The target was an ABC transporter ATPase, or possibly one domain of it: MIDYKELIPADFAPDSRVWVYQSSRLFMMSEALHVEDLLNNFAANWQSHGAPVKGYGNLFYGQFIILMADERATGVSGCSTDSSVRLIKQIEQLFKVNMFDRQMLSFLVKDKVQMLPLSQLQYAVNNNFISPDTLYFNNLVQTKEELENKWLIPVKDSWLAKRVTMSL

The starting design was a 64-residue minibinder: MKEAIEKFYNRFAPYAEDEEGKEEFIKYMLKRFSGKKAIEDIKEFLKEKNEDLYKKLIEELKKQ

Predicted starting complex, target first:
Amino acid sequence: MIDYKELIPADFAPDSRVWVYQSSRLFMMSEALHVEDLLNNFAANWQSHGAPVKGYGNLFYGQFIILMADERATGVSGCSTDSSVRLIKQIEQLFKVNMFDRQMLSFLVKDKVQMLPLSQLQYAVNNNFISPDTLYFNNLVQTKEELENKWLIPVKDSWLAKRVTMSL
Amino acid sequence: MKEAIEKFYNRFAPYAEDEEGKEEFIKYMLKRFSGKKAIEDIKEFLKEKNEDLYKKLIEELKKQ
């Protein structure tokens, strides 16, 4: 398994803005290649009020779309944010996936992304499907630095730790 | 050659989860790397790294 940090562009500032979108399923390889092409084309042509945005887009673990913007030269506007959301909605339509389900949690278990709804978290903990050391995808990260350091973290270090009762 | 095969595997192995994904993975790998030497390197790599994909490779090679 590739360390996801190797995919993050080194030449973006630490405070670069990040948006994480989680697919409702693993893309097929052919779909992933199409998604990667769409993301590369979007990032290359991303604009704010006619000025180019220094942008990046990639697919992580075959299931997470991550967009990044380095705002040192050009800040992201409402119009440029709207265009990125339109791209995500286009991907939903092309591949029949949901990219906006905020109640679905993702974990890395045996090198695979495993999902369960938030409503099932306590049951999963009680039955030892999830432990304090299980790696969780914290899609709430908002910067490159947070992506590098706080995206894939143990459950015990995440906001989930306050949501559930853990066994000793 | 082996380094390129490893890079391909590391990039695309996550997509090879179900039988359809495994078949797609092998077909793309065989399109990317061609020739007797490449196929032998792929066999050696997958046999050590991922037995399910190795089995799928052997199945695909029999079709050709």
């Amino acid at each position: 398994m590739i360390d996801y940090k190797e995919l993050i562009p080194a030449d973006f500032a630490p405070d670069s803005r990040v948006w994480v979108y989680q697919s409702s399923r693993l893309f097929m390889m052919s779909e992933a290649l199409h998604v990667e092409d769409l993301l590369n084309n979007f990032a290359a042509n991303w604009q704010s009020h006619g000025a180019p945005v220094k942008g990046y887009g990639n697919l992580f673990y075959g299931q997470f779309i991550i967009l990044m913007a380095d705002e040192r030269a050009t800040g992201v506007s409402g119009c440029s944010t709207d265009s990125s959301v339109r791209l995500i909605k286009q991907i939903e339509q092309l591949f029949k996936v949901n990219m906006f389900d905020r109640q679905m949690l993702s974990f890395l278990v045996k090198d695979k992304v495993q999902m369960l709804p938030l409503s099932q978290l306590q049951y999963a903990v009680n039955n030892n499907f999830i432990s304090p050391d299980t790696l969780y995808f914290n899609n709430l990260v908002q910067t490159k630095e947070e992506l590098e350091n706080k995206w894939l973290i143990p459950v015990k270090d995440s906001w989930l730790a306050k949501r559930v009762t853990m066994s000793l | 050659m082996k380094e390129a095969i490893e890079k391909f595997y590391n990039r695309f192995a996550p997509y090879a989860e179900d039988e359809e994904g495994k078949e797609e993975f092998i077909k793309y790998m065989l399109k990317r790397f061609s020739g007797k030497k490449a196929i032998e390197d792929i066999k050696e790599f997958l046999k050590e790294k991922n037995e399910d994909l190795y089995k799928k490779l052997i199945e695909e090679l029999k079709k050709q």

The site centred on a helical stretch of the target bearing Met29, Ser30, Ala32, Leu33 and Glu36, flanked by Leu26, Met28, Gly62 and Lys112. The binder met it with its first two helices and the loop between them. All structures and shifts in binding described here were computed, and none was measured.

## Variant 1: Glu17Leu/Lys22Arg

The binder's Glu17, in the loop, lay against target Leu26 and formed a salt bridge with target Lys112. Lys22, in the second helix, had no consistent partner. With Glu17Leu/Lys22Arg, the design ranked worse than the start and could not be placed reliably on the target. Leucine cannot pair with a lysine's charge, a plausible cause, although the two changes were not separated.

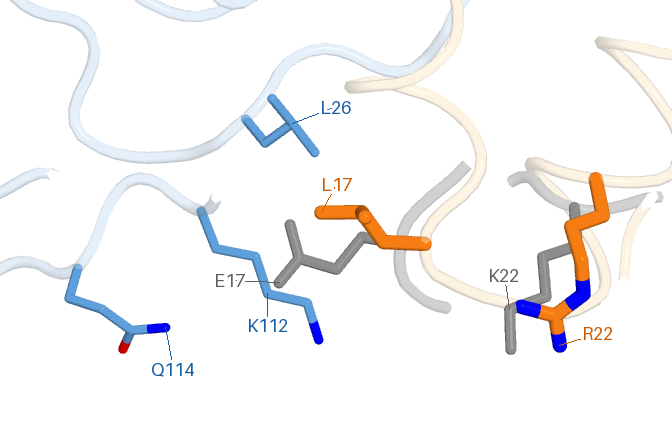
Glu17Leu/Lys22Arg near target Leu26, Lys112 and Gln114, with old side chains gray, new ones orange and target residues blue. Throughout, dashed lines are the polar contacts of just the one model drawn; the description keeps to bonds found in a majority of the models.

## Variant 2: Glu24Met

Glu24Met replaced a second-helix glutamate that touched target Met29 and Ser30, hydrogen-bonding to the backbone of both and to the serine itself. The change was predicted to weaken binding, and no dependable binding mode emerged. A carboxylate can accept several hydrogen bonds near the start of a helix, and methionine probably could not replace that anchor.

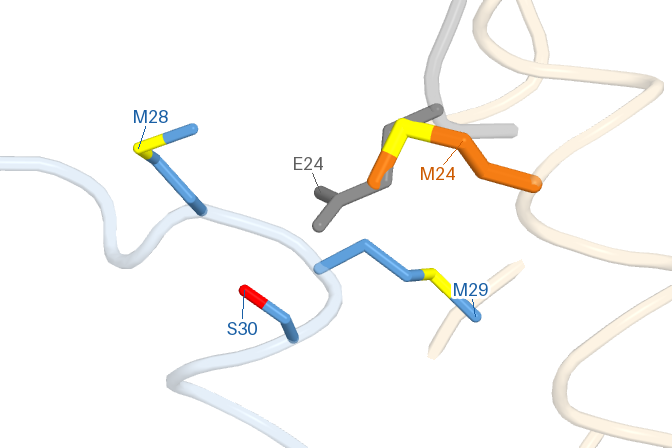
Glu24Met beside target Met28, Met29 and Ser30.

## Variant 3: Asn10Val/Glu17Tyr

Asn10Val/Glu17Tyr altered a first-helix asparagine that only grazed target Ile2, along with the loop glutamate paired with target Lys112. This variant underperformed the start in silico, and its position on the target was uncertain. Loss of the salt bridge may again have mattered, but valine is also a poor helix former and could have contributed.

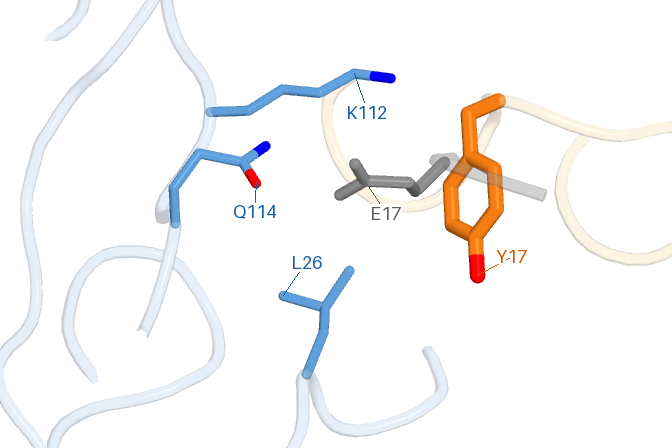
Glu17Tyr with target Leu26, Lys112 and Gln114.

## Variant 4: Glu20Arg/Glu24Val

In the second helix, Glu20 rested on target Met28, while Glu24 bonded to target Met29 and Ser30. Glu20Arg/Glu24Val ranked worse, yielding no trustworthy model of the complex. Valine's inability to make the glutamate's hydrogen bonds would fit the earlier methionine result, though the charge reversal at position 20 could not be excluded.

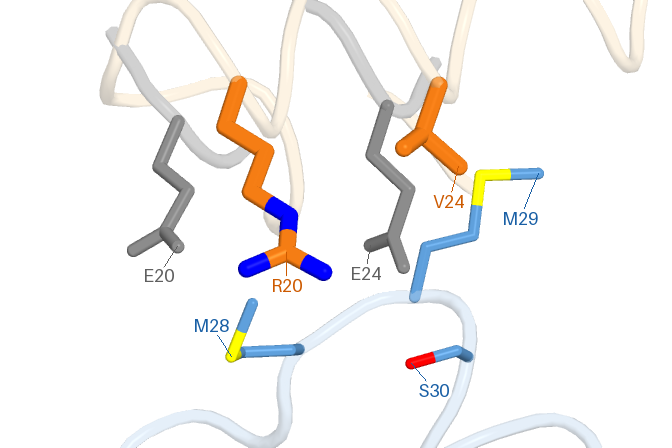
Glu20Arg/Glu24Val near target Met28, Met29 and Ser30.

## Variant 5: Glu17Phe

Glu17Phe, made alone, put an aromatic ring in place of the acid that contacted target Leu26 and Lys112. Weaker binding was predicted, and the binder again lacked a well-defined placement. With no second change involved, the result suggested that the charge pair was worth more here than added hydrophobic surface.

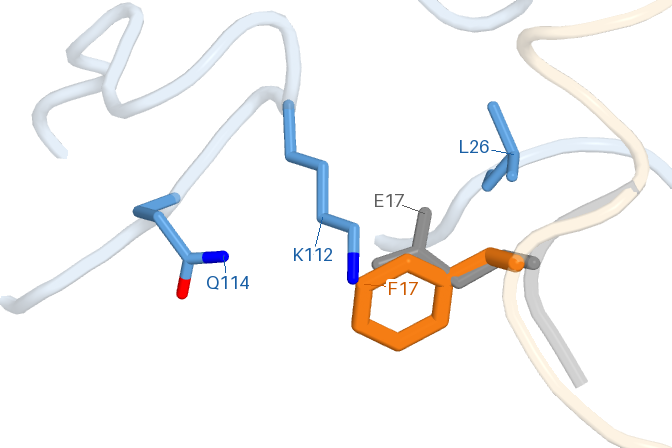
Glu17Phe next to target Leu26, Lys112 and Gln114.

## Variant 6: Phe25Ile

The binder's Phe25, in the second helix, made only glancing contact with target Met29. Phe25Ile underperformed in silico and left the docking unresolved. So faint a contact did not explain the loss; the ring may have helped hold the binder's own helices together.

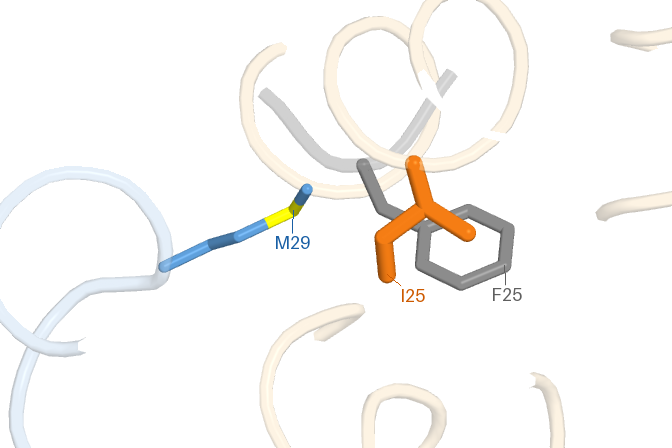
Phe25Ile and target Met29.

## Variant 7: Pro14Tyr/Ser34Pro

Pro14, late in the first helix, just brushed target Leu26, and Ser34 sat in a loop with no lasting target contact. Pro14Tyr/Ser34Pro outperformed the start in silico and became the best design so far.

Tyr14 packed against target Met1, Leu26 and Tyr61, while Pro34 found no partner. The binder also shifted: its Phe12 reached target Ala32 and Glu36, and its Tyr15 hydrogen-bonded to the backbone of target Phe27. Meanwhile Glu20 left target Met28, and Glu24 lost its backbone hydrogen bonds. The tyrosine plausibly covered surface beyond proline's reach, but neither change was tested alone.

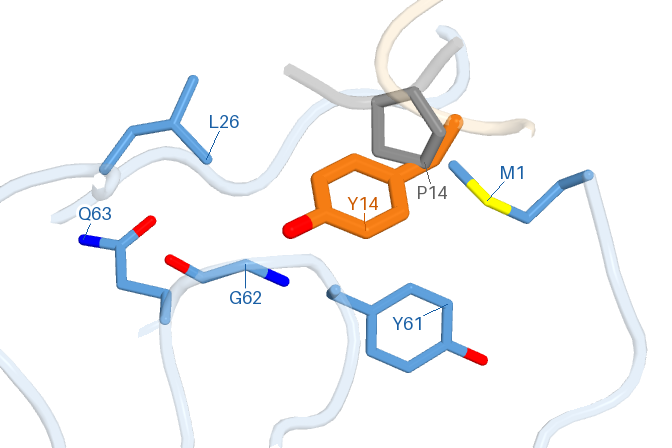
Pro14Tyr among target Met1, Leu26, Tyr61, Gly62 and Gln63.

## Variant 8: Asn10Asp

In the shifted arrangement, the binder's Asn10 touched target Ile2 and hydrogen-bonded to target Glu6. Asn10Asp ranked worse than the best design so far. The aspartate held no stable contact, and the new contacts of Phe12 and Tyr15 disappeared, although Tyr14, Glu20 and Glu24 picked up others. Exchanging a hydrogen-bond donor for a negative charge beside a target glutamate probably caused repulsion.

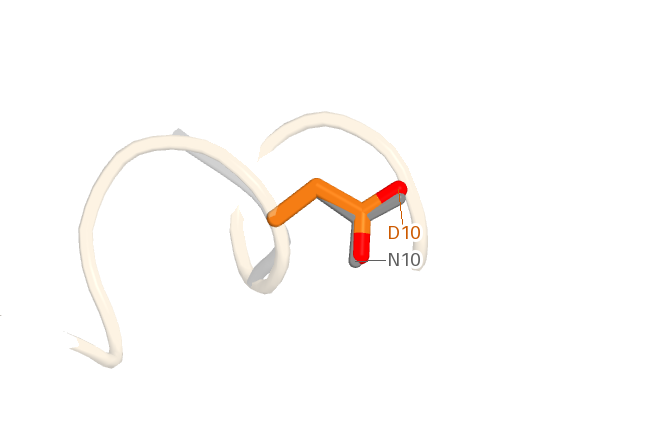
Asn10Asp, with the old binder laid onto the new pose and no target residue near enough to draw.

## Variant 9: Arg32Tyr

Arg32Tyr removed a second-helix arginine that formed a salt bridge with target Glu36. The prediction was for weaker binding. Tyr32 did not engage the target, Asn10 lost target Ile2, and Phe12 lost target Ala32 and Glu36, while Glu17 and Glu24 gained contacts elsewhere. The salt bridge may have kept this side of the binder seated, a job for which a neutral ring is poorly suited.

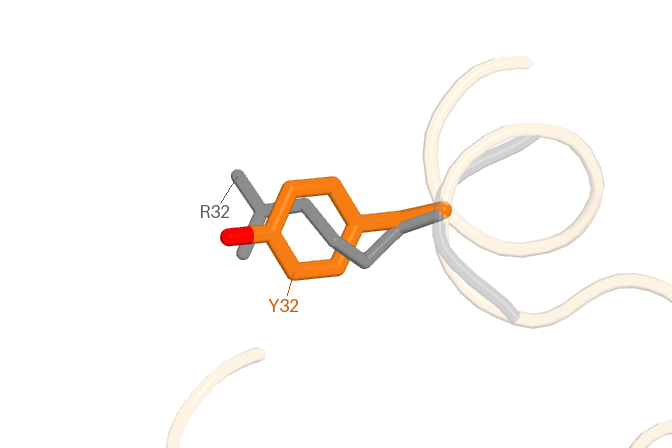
Arg32Tyr, shown with the old binder superposed on the new pose and no target residue within drawing range.

## Variant 10: Asn10Tyr

Asn10Tyr returned to the asparagine that lay on target Ile2 and bonded to target Glu6. This change was predicted to strengthen binding and was carried forward with Pro14Tyr/Ser34Pro. Tyr10 packed against target Glu6 and Leu7; in addition, the binder's Arg11 now rested on target Asn58 and its Tyr14 on target Lys112. A large, uncharged ring could cover the leucine and the aliphatic part of the glutamate without the repulsion inferred for aspartate.

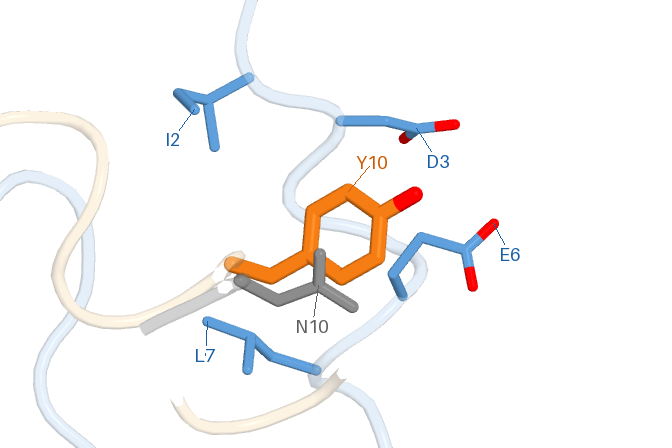
Asn10Tyr alongside target Ile2, Asp3, Glu6 and Leu7.

## Variant 11: Arg11Thr

The binder's Arg11, in the first helix, packed against target Glu36 and Asn58, forming a salt bridge with the former and a hydrogen bond with the latter. Arg11Thr ranked far better and was adopted into the best design so far.

Thr11 kept only the hydrogen bond to target Asn58. Around it, Lys7 gained a hydrogen bond to target Asn40, Phe8 moved from target Met29 to Leu33, and Phe25 settled onto target Met29. The long arginine may have crowded the interface, whereas threonine let the helices sit more snugly. Its salt bridge was perhaps dispensable because Arg32 also paired with target Glu36.

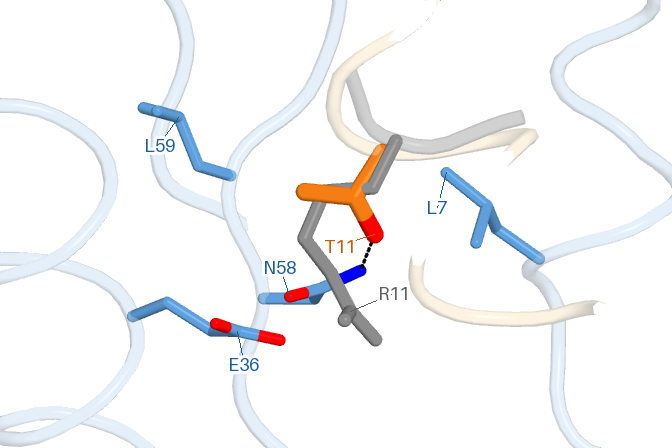
Arg11Thr surrounded by target Leu7, Glu36, Asn58 and Leu59.

## Variant 12: Glu24Lys

By this stage the binder's Glu24 simply leaned on target Met29. Glu24Lys left predicted binding essentially unchanged and was not kept. The lysine only skimmed that methionine. The contrast with the earlier changes at this position probably reflected the shifted binder, which no longer used the glutamate's hydrogen bonds.

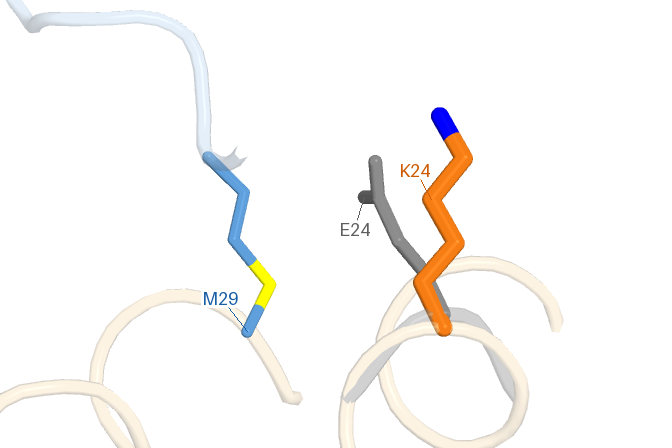
Glu24Lys by target Met29.

## Variant 13: Glu6Arg

The binder's Glu6, in the first helix, sat close to the like charge of the target's own Glu6. Glu6Arg ranked about level with the best design so far, which was retained. The arginine packed against the target glutamate, formed a salt bridge with it and hydrogen-bonded to its backbone, and Tyr14 touched target Met1. These contacts did not account for the flat result, though water may have screened both the old repulsion and the new attraction.

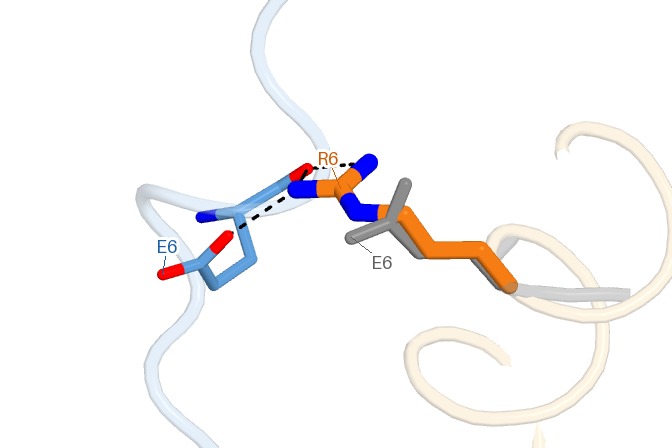
The binder's Glu6Arg opposite target Glu6.

## Variant 14: Tyr10Arg/Tyr28Ile

Tyr10Arg/Tyr28Ile replaced two binder rings: Tyr10 on target Glu6 and Leu7, and Tyr28, in the second helix, on target Met29, Ser30 and Leu33. The pair underperformed in silico.

Arg10 kept the same partners, but Ile28 no longer reached target Ser30. Phe8 lost target Leu33 and Phe25 lost target Met29, while Tyr15 gained a hydrogen bond to the backbone of target Gly62. The smaller isoleucine may have loosened the aromatic cluster, although the loss could not be assigned to either change.

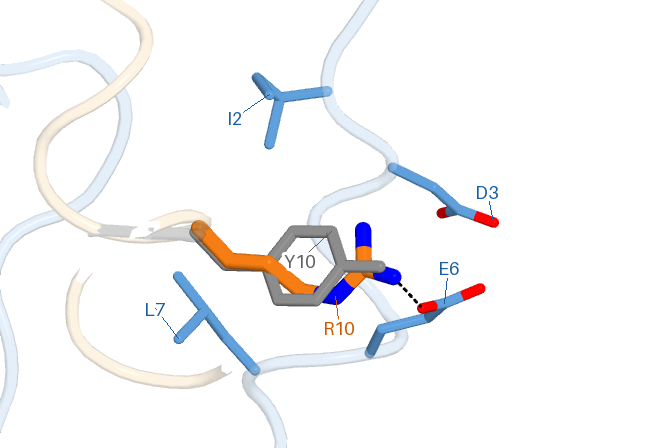
Tyr10Arg near target Ile2, Asp3, Glu6 and Leu7.

## Variant 15: Glu17Asp

Glu17Asp shortened the loop acid that formed the salt bridge with target Lys112. It neither outperformed nor underperformed appreciably in silico, and glutamate stayed. Asp17 preserved the bridge and packed against the lysine, while Ala13 lost target Ile2 and Tyr28 lost target Ser30. Together with the earlier uncharged replacements, this suggested that charge mattered more than length.

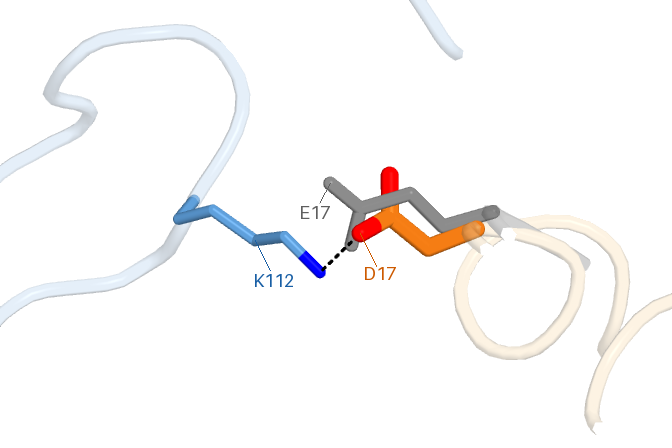
Glu17Asp facing target Lys112.

## Variant 16: Tyr15Glu/Arg32Ala

The binder's Tyr15, at the end of the first helix, nestled among target Leu26, Phe27, Met28, Met29, Ala32 and Gly62 and hydrogen-bonded to the Phe27 backbone. Arg32 paired with target Glu36. Tyr15Glu/Arg32Ala was predicted to weaken binding greatly.

Glu15 touched only target Met29, and Ala32 of the binder had no steady partner. Tyr14 moved toward target Phe27 and Gly62, giving up target Lys112 and a hydrogen bond to the Val113 backbone. A carboxylate probably suited this largely nonpolar pocket poorly, but the simultaneous loss of the salt bridge prevented apportioning the effect.

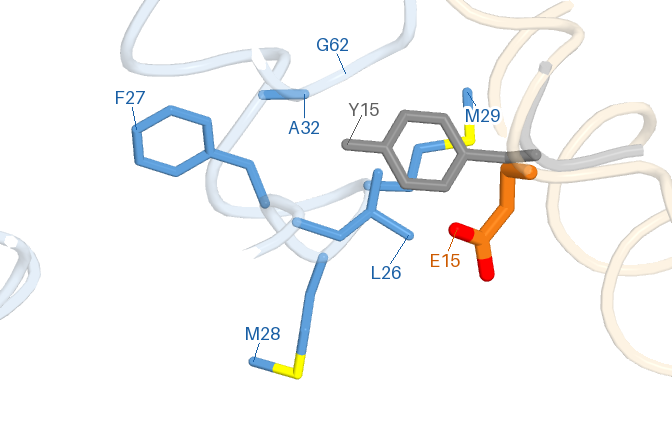
Tyr15Glu amid target Leu26, Phe27, Met28, Met29, Ala32 and Gly62.

## The resulting design

Variant 11 was the best overall. It carried Asn10Tyr/Arg11Thr/Pro14Tyr/Ser34Pro, ranked far better than the start and had a confidently modelled interface.

Its sequence was: MKEAIEKFYYTFAYYAEDEEGKEEFIKYMLKRFPGKKAIEDIKEFLKEKNEDLYKKLIEELKKQ

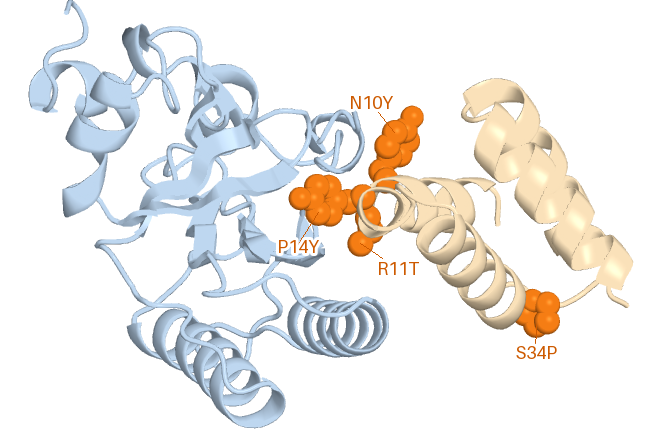
The final complex, with the target pale blue, the binder pale orange and side chains differing from the start as orange spheres.

The predictions favored aromatic cover of the target's nonpolar surface. Binder Phe8, Phe12, Phe25 and Tyr28 clustered over target Met29 and Leu33, Tyr15 filled the pocket around target Phe27, Tyr14 lay on target Leu26 and Tyr61, and Tyr10 extended the interface to target Leu7. Among these, only positions 10 and 25 were changed in isolation.

They also favored a small hydrogen-bonding residue at binder position 11 facing target Asn58, an acid of either length at 17 for target Lys112, and arginine at 32 for target Glu36. Position 6 tolerated either charge, as did position 24 once its hydrogen bonds were no longer in use. The choices to avoid, by the same predictions, were a long arginine at 11, aspartate at 10, hydrophobic residues at 17, tyrosine at 32 and isoleucine at 25, and, less certainly, giving up the rings at 15 and 28.